A nanobody against sarcosine oxidase subunit gamma

The target was sarcosine oxidase subunit gamma from Alphaproteobacteria, with this sequence: MVERISAILKKNEKILNSKDECGIVFYENKNLILHQVSAWPDSLVSVGEKVSSELNLEMYPQPCKAVQSTDVAMLRIEPLKWWVLGSTINTMPIEKGSTLDISHSRTHIKITGDKTKIFLNRFLPIDFREHSFPVNTVASTTFHHVSVTIWRSKNYYEIFIPRAFASSLWELMLESASQFGYEIK

The starting nanobody, numbered sequentially along its chain, was: QVQLQESGGGSVQAGGSLRLSCVASGSSISDYRVDWYRQAPGKQRELVAGILTKGGTFYGDFVKGRFTISRDNAKNTVYLQMDSLKPEDTAVYYCAAQRLFSPDIDGLYWGHGTQVTVSS

A model of the two together, with the target as the first chain:
């Protein structure tokens, strides 16, 4: 089997709450391709345009936003940094910026279900209501003192956890999720 | 659910060429991003190449223009043309199909692999 070793053990399990409901669904992206693009301040526009053009995206994202297509996404995680999800990126000239393959340093979990916002608010100090966190909003925040990135994609809430902390945070997530019922796919 | 089967592996001398095929059944391959990975004994799996649903391609750094990924949706097949092969390219090669942003949660499928051996 050709598969990266996950930092968390995937269990195909389904736990219902006291009303026999399953309010949350988890899915780990075990084939993560994630590259960080950093730009010098005076090269921000040119780097953003080069990368978005390379990915066939209409534009690069503004602060705290993402732009996605069918296969790839470009997330603006910091004022001078993007993450590219789903593709590699060509090497950047050193005078303009840099690229770094961070695929092996993050655990990527997709979360959906009608109880997802309430569940996430138990850990993340973010207002997930539609007016505050619409589709393609990106935030860097803390989950029990660990820096994480969360993105509301078209179909999911997607969280990126540093690999070193993924197992322990996963256990906390499942413990809390049992109150709503959950399934791991 | 898509099922994938690789073929085209074998033994070749350094500098030679091979073309790998990844044939899909059960679903149209046109709906998936398809990647090739390789794994040598005792080493971690590494990305070789990928092709997006709209035809964009990307490659691992070690490829350096030697490999070309392509798709033929009419034959439900993705190819990896490998030229200028080196002994360090010896590995089992796997194709994988994925829908990264689909409403379907479970969208990662693997083939069984094909062995490539490059002798010096």
């Amino acid at each position: 089997m050709v598969e990266r070793i996950s930092a968390i053990l995937k269990k195909n399990e389904k736990i219902l709450n006291s009303k026999d409901e399953c309010g949350i669904v988890f899915y780990e992206n075990k084939n993560l391709i994630l590259h960080q693009v950093s730009a010098w301040p005076d090269s921000l526009v040119s780097v953003g345009e080069k990368v978005s053009s390379e990915l066939n995206l209409e534009m690069y994202p503004q602060p705290c936003k993402a732009v996605q297509s069918t296969d790839v996404a470009m997330l603006r995680i910091e004022p001078l940094k993007w993450w590219v999800l789903g593709s590699t990126i060509n090497t950047m000239p050193i005078e303009k910026g840099s690229t770094l393959d961070i695929s092996h340093s993050r655990t990527h979990i997709k979360i959906t279900g009608d109880k997802t916002k309430i569940f996430l608010n138990r850990f993340l100090p973010i207002d997930f209501r539609e007016h505050s966190f619409p589709v393609n909003t990106v935030a860097s925040t803390t989950f029990h003192h660990v820096s994480v990135t969360i993105w509301r994609s078209k179909n999911y809430y997607e969280i990126f956890i540093p690999r070193a902390f993924a197992s322990s945070l996963w256990e906390l997530m499942l413990e809390s999720a049992s109150q709503f019922g959950y399934e791991i796919k | 659910q898509v099922q994938l089967q690789e073929s085209g592996g074998g033994s070749v001398q350094a500098g030679g060429s091979l073309r790998l095929s990844c044939v899909a059944s059960g679903s149209s391959i046109s709906d998936y991003r398809v990647d090739w990975y390789r794994q040598a004994p005792g080493k971690q799996r590494e990305l070789v190449a990928g092709i997006l649903t709209k035809g964009g391609t990307f490659y691992g750094d070690f490829v350096k223009g030697r490999f070309t990924i392509s798709r033929d949706n009419a034959k439900n097949t993705v190819y990896l043309q490998m030229d200028s092969l080196k002994p360090e390219d010896t590995a089992v090669y796997y194709c994988a199909a994925q829908r990264l942003f689909s409403p379907d949660i479970d969208g990662l499928y693997w083939g069984h692999g094909t062995q490539v051996t490059v002798s010096s």

All structures and binding effects described here were predicted by computation, not measured.

Compared with the starting design, the variant carrying F101Y showed a predicted loss of affinity. In CDR3, F101 had rested against the target's D71, V72, A73, L85 and W151, with a backbone hydrogen bond to N155. The variant could not be placed reliably on the target, but these largely nonpolar surroundings may have had little room or no partner for an added hydroxyl.

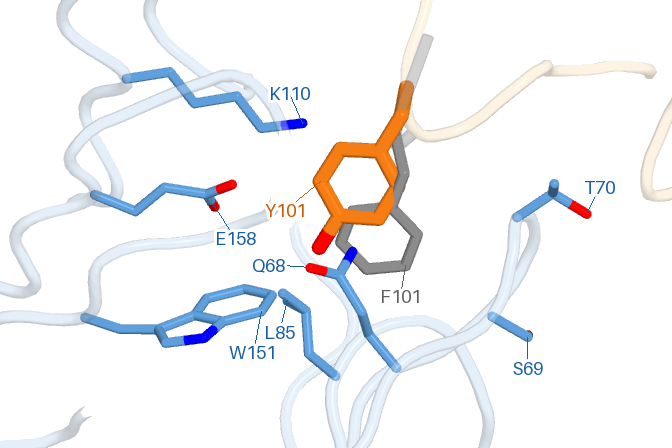
F101Y near target L85, K110 and W151, with the old side chain gray, the new one orange and target residues blue. These views use one predicted model apiece and draw its polar contacts as dashes; some don't hold up in repeat predictions, and the text doesn't count them.

With R99Y, the binder was predicted to bind far worse. R99, in CDR3, had made no steady contact with the target, and the variant had no dependable binding geometry, so the contacts left the loss unexplained.

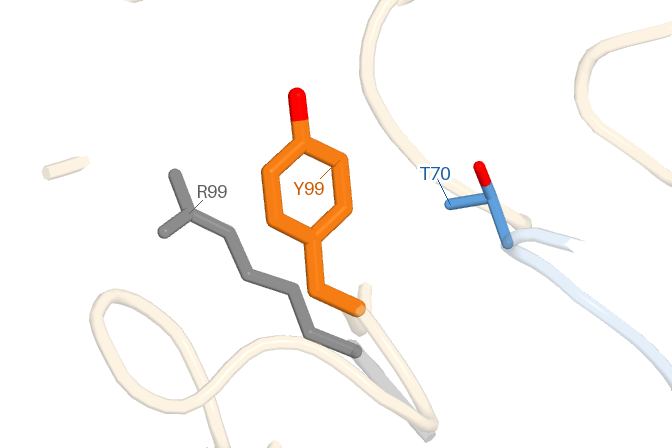
R99Y beside target T70.

Upon F58Q+L100H, the complex was expected to form much less readily. F58 of CDR2 had covered target I33, S87 and T88, while L100 of CDR3 had touched L85 and hydrogen-bonded through its backbone to K110. Two hydrophobic side chains became polar at once, and the variant's placement was uncertain, so neither could be blamed separately.

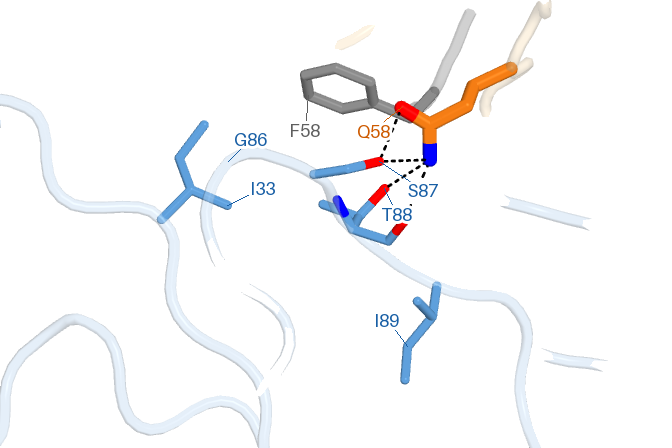
F58Q with target I33, S87 and T88.

L100Y was likely a setback. Leucine had offered target L85 a compact aliphatic partner, and no trustworthy arrangement emerged with tyrosine. The larger, more polar ring may have fitted that spot poorly.

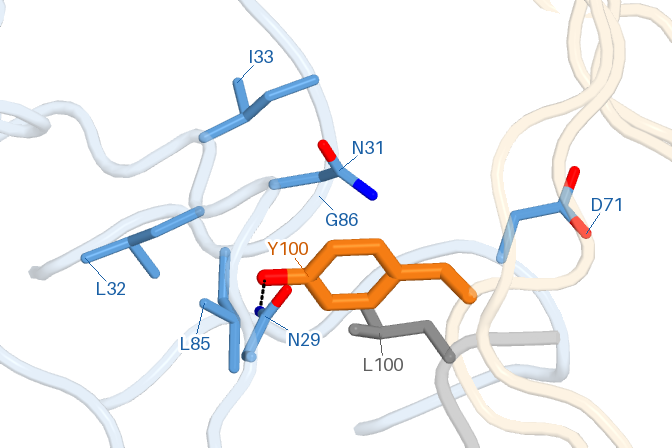
L100Y with target N31, D71 and L85.

Relative to the starting design, L52Q gave a predicted gain in affinity. In CDR2, leucine had touched target D71 and V72, whereas glutamine touched only D71. Elsewhere, the binder's Y59 gained a backbone hydrogen bond to target T88, and its R33 stopped lying against G86. A long polar side chain may have suited the acidic neighbor better than a hydrocarbon did. This variant became the working design.

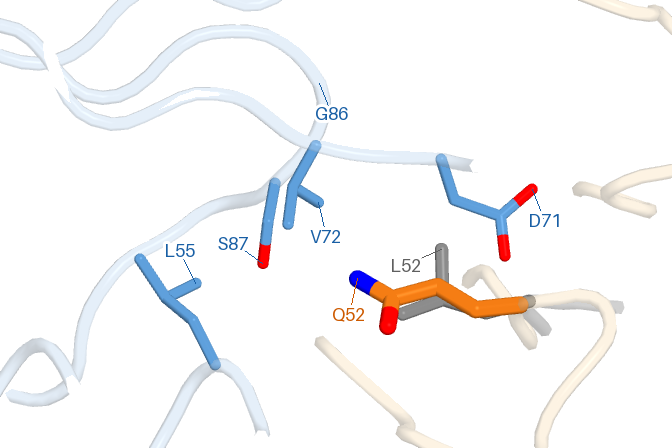
L52Q with target D71, V72 and S87.

As for F101T, the modelled binding ended up far worse. The phenyl ring, which in the working design also reached target Q68, gave way to a threonine that touched only T70, and the backbone bond to N155 disappeared. Binder I105 also lost side-chain contact with target Y156, although R33 and L100 picked up contacts. Threonine was presumably too small to fill the ring's place against V72, A73, L85 and W151.

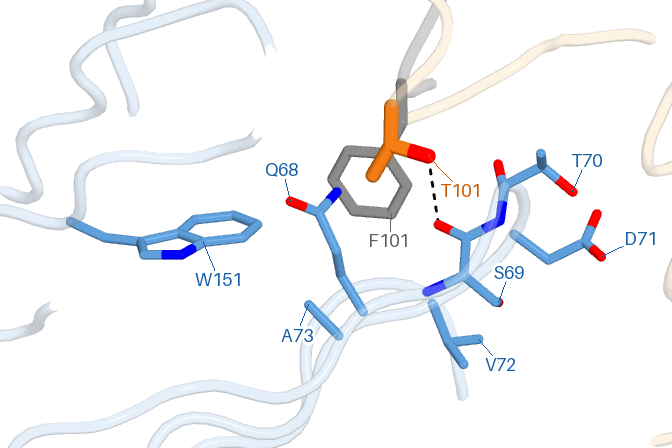
F101T with target T70, V72, A73 and W151.

After Q52T, the complex was predicted to form far less readily. Threonine touched target D71 just as glutamine had, so the contacts did not account for the drop. Polarity alone was apparently insufficient, and glutamine's length or flexibility may have mattered.

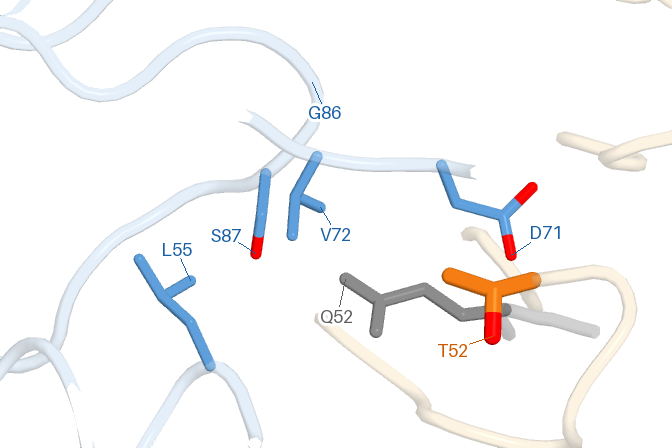
Q52T with target D71, V72 and S87.

S102G was likely an improvement. This CDR3 position kept its backbone hydrogen bond to target Y156, an interaction that needs no side chain. Farther along the loop, I105 gained contact with target K110, and D106 with Y27 and K185. Glycine's conformational freedom may have let the loop settle more closely against the target's strands. The substitution joined L52Q in the working design.

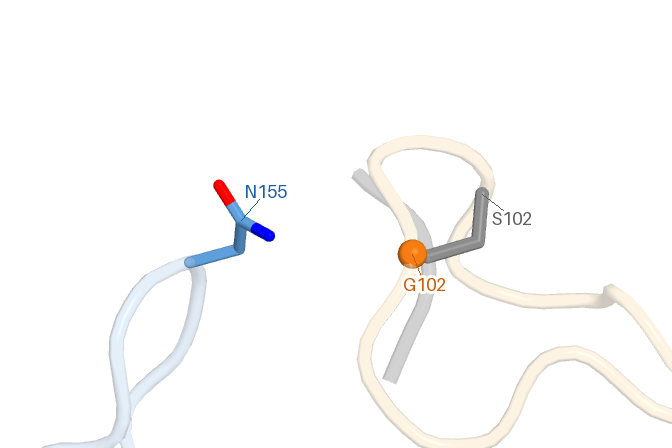
S102G beside target N155.

Against the working design, the binder carrying L100G+D104N showed a computed loss of affinity. G100 gave up the contact with target L85 and the backbone bond to K110, only grazing T70 and D71. N104 merely brushed Y27 and Y156, where D104 had made a backbone bond to Y156. Binder F101 and G102 lost their backbone bonds too, and T53 lost its packing with D71, although R33 gained a hydrogen bond to that residue's backbone. The pattern suggested a loosened CDR3, without showing which substitution caused it.

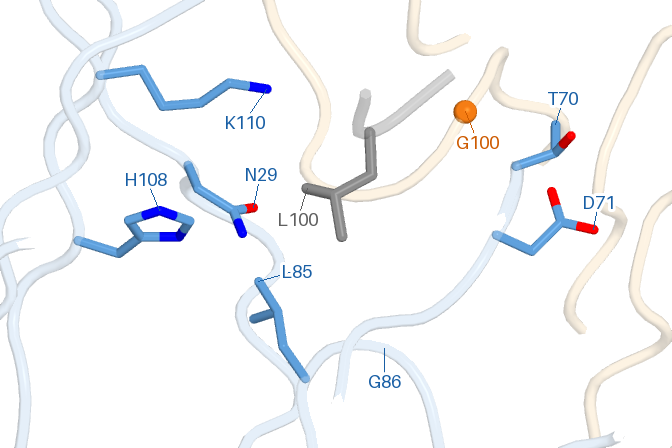
L100G with target T70, D71, L85 and K110.

With K54D, the binder was expected to bind about as well as before. The CDR2 lysine had only skimmed target D71, and the aspartate formed a hydrogen bond to N56. Such a bond may earn little when it replaces bonds to water, and the working design stayed unchanged.

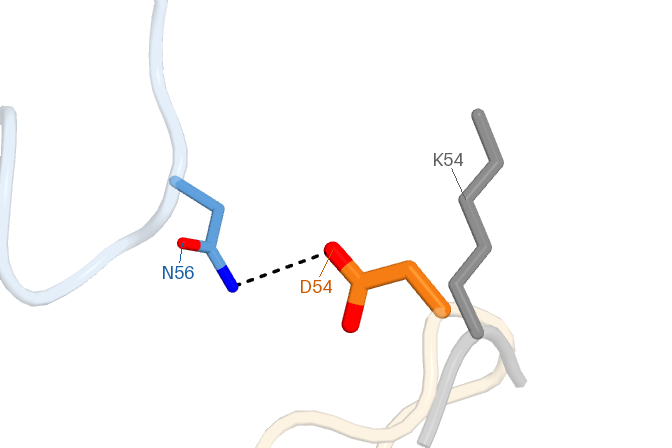
K54D beside target N56.

Upon R33W+K54H, the modelled complex formed much less readily. R33 of CDR1 had hydrogen-bonded to the backbone of target G86, whereas K54 had been marginal to the interface. The variant could not be positioned with confidence. Exchanging arginine's flexible hydrogen-bond donor for a bulky ring was a plausible cause, but it was not tested alone.

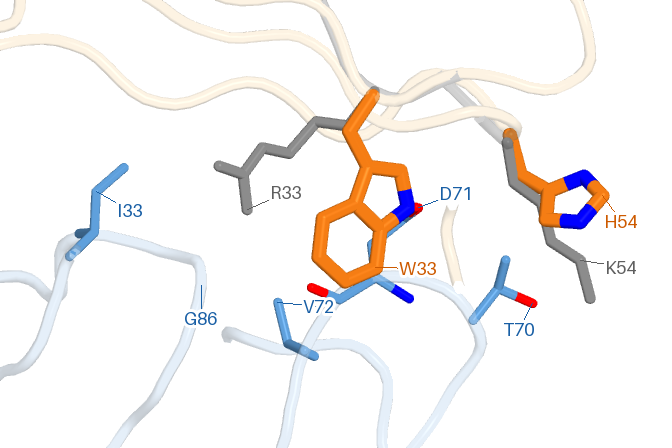
R33W+K54H laid onto the earlier design's pose, with target I33, D71 and G86.

G102L was a probable step backward. Leucine retained the backbone bond to target Y156, but the adjacent P103 lost its own bond to Y156 while gaining contact with N155, and I105 left V25 and Y27. Since glycine had also outperformed serine, a side chain here seemed to hinder the seating of the rest of the loop.

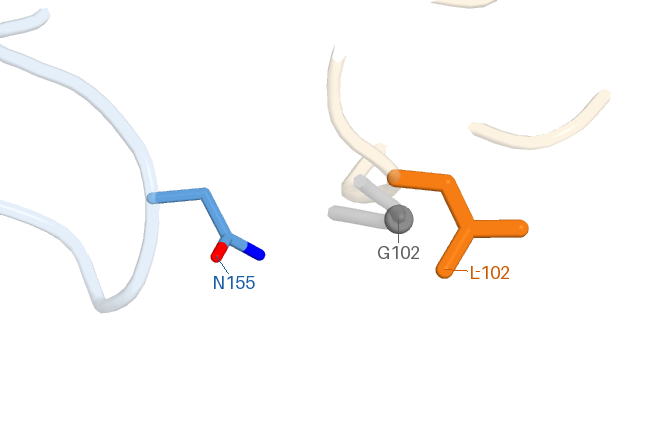
G102L beside target N155.

In comparison with the working design, F58L brought a large predicted loss of affinity. Where phenylalanine had spanned target I33, S87 and T88, leucine scarcely reached I33. Binder Q52, F101 and G102 found new contacts, but framework residues Q39, R45 and Y94 lost theirs with target V2, E3 and M1, respectively. Hydrophobicity alone seemed inadequate, and the broad ring may have helped set the orientation of the whole nanobody.

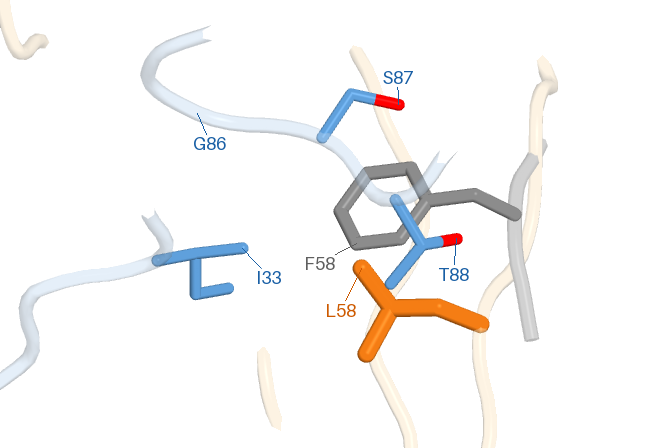
F58L with target I33, S87 and T88.

As for D31T+K54D, the binder was predicted to bind better. D54 again hydrogen-bonded to target N56, while position 31 in CDR1 made no steady contact before or after, and binder D104 lost its backbone bond to Y156. Because K54D alone had been neutral, the gain pointed to D31T, by itself or in combination, though the contacts did not reveal why. Both substitutions entered the working design.

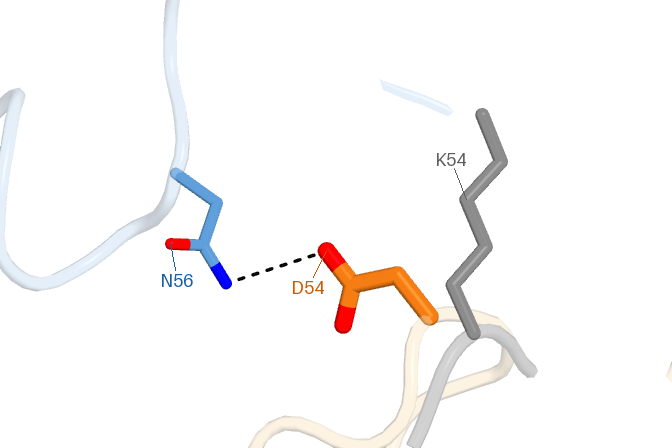
K54D, from the D31T+K54D variant, beside target N56.

Following F58H+L100P, the complex was computed to form far less readily. H58 kept only target S87 of the ring's former partners, and P100 touched D71 instead of L85 while retaining the backbone contact with K110. Binder D54 came close to the like-charged target D71, and I105, D106 and W110 lost interactions with K110, Y27 and M1, respectively. Reduced hydrophobic contact and charge repulsion could both have contributed.

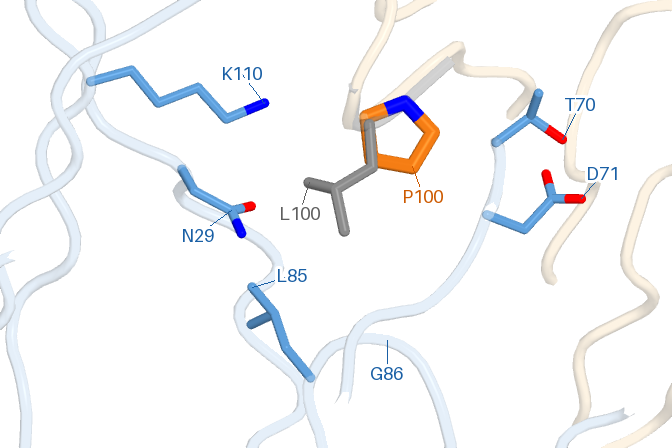
L100P, from the F58H+L100P variant, with target D71, L85 and K110.

F58L+F101V was likely a severe setback. It removed both the ring over target I33, S87 and T88 and the ring against V72, A73, L85 and W151, and no reliable complex emerged. The result agreed with the earlier loss from F58L alone, but did not isolate the effect of valine.

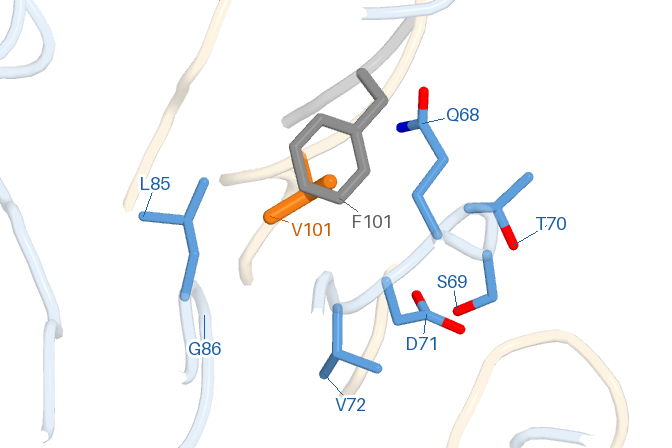
F101V, from the F58L+F101V variant, with target D71, V72 and L85.

The best design overall carried D31T+L52Q+K54D+S102G. It was predicted to bind far better than the start, with a confidently modelled interface, and its sequence was: QVQLQESGGGSVQAGGSLRLSCVASGSSISTYRVDWYRQAPGKQRELVAGIQTDGGTFYGDFVKGRFTISRDNAKNTVYLQMDSLKPEDTAVYYCAAQRLFGPDIDGLYWGHGTQVTVSS

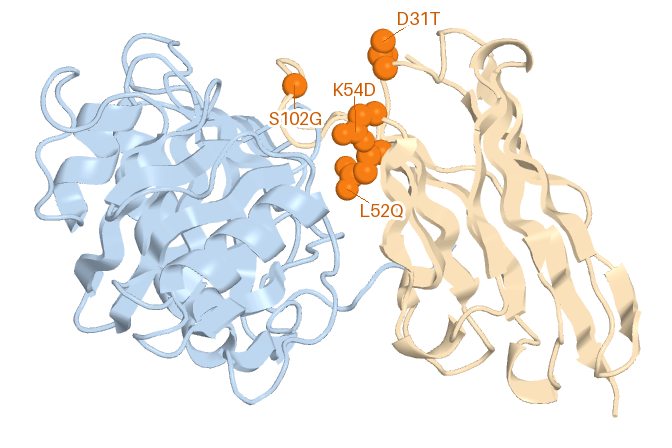
The whole final complex, with the target pale blue, the binder pale orange and side chains differing from the start as orange spheres.

For this target, the predictions favored phenylalanine at binder position 58, over target I33, S87 and T88, and at 101, against V72, A73, L85 and W151. They favored leucine at 100 beside target L85, glutamine at 52 beside D71, and glycine at 102, where the CDR3 backbone bonded to Y156 and let I105 and D106 lie near Y27 and K185. Aspartate at 54 was favored only together with threonine at 31. The modelled interface also included binder R33 bonding to target G86, T53 bonding to D71, and framework contacts with the target's N-terminus, N31 and I33, though these were not probed singly. The predictions argued against smaller or more polar replacements for either phenylalanine, tyrosine at 99 or 100, threonine at 52, and a bulky side chain at 102.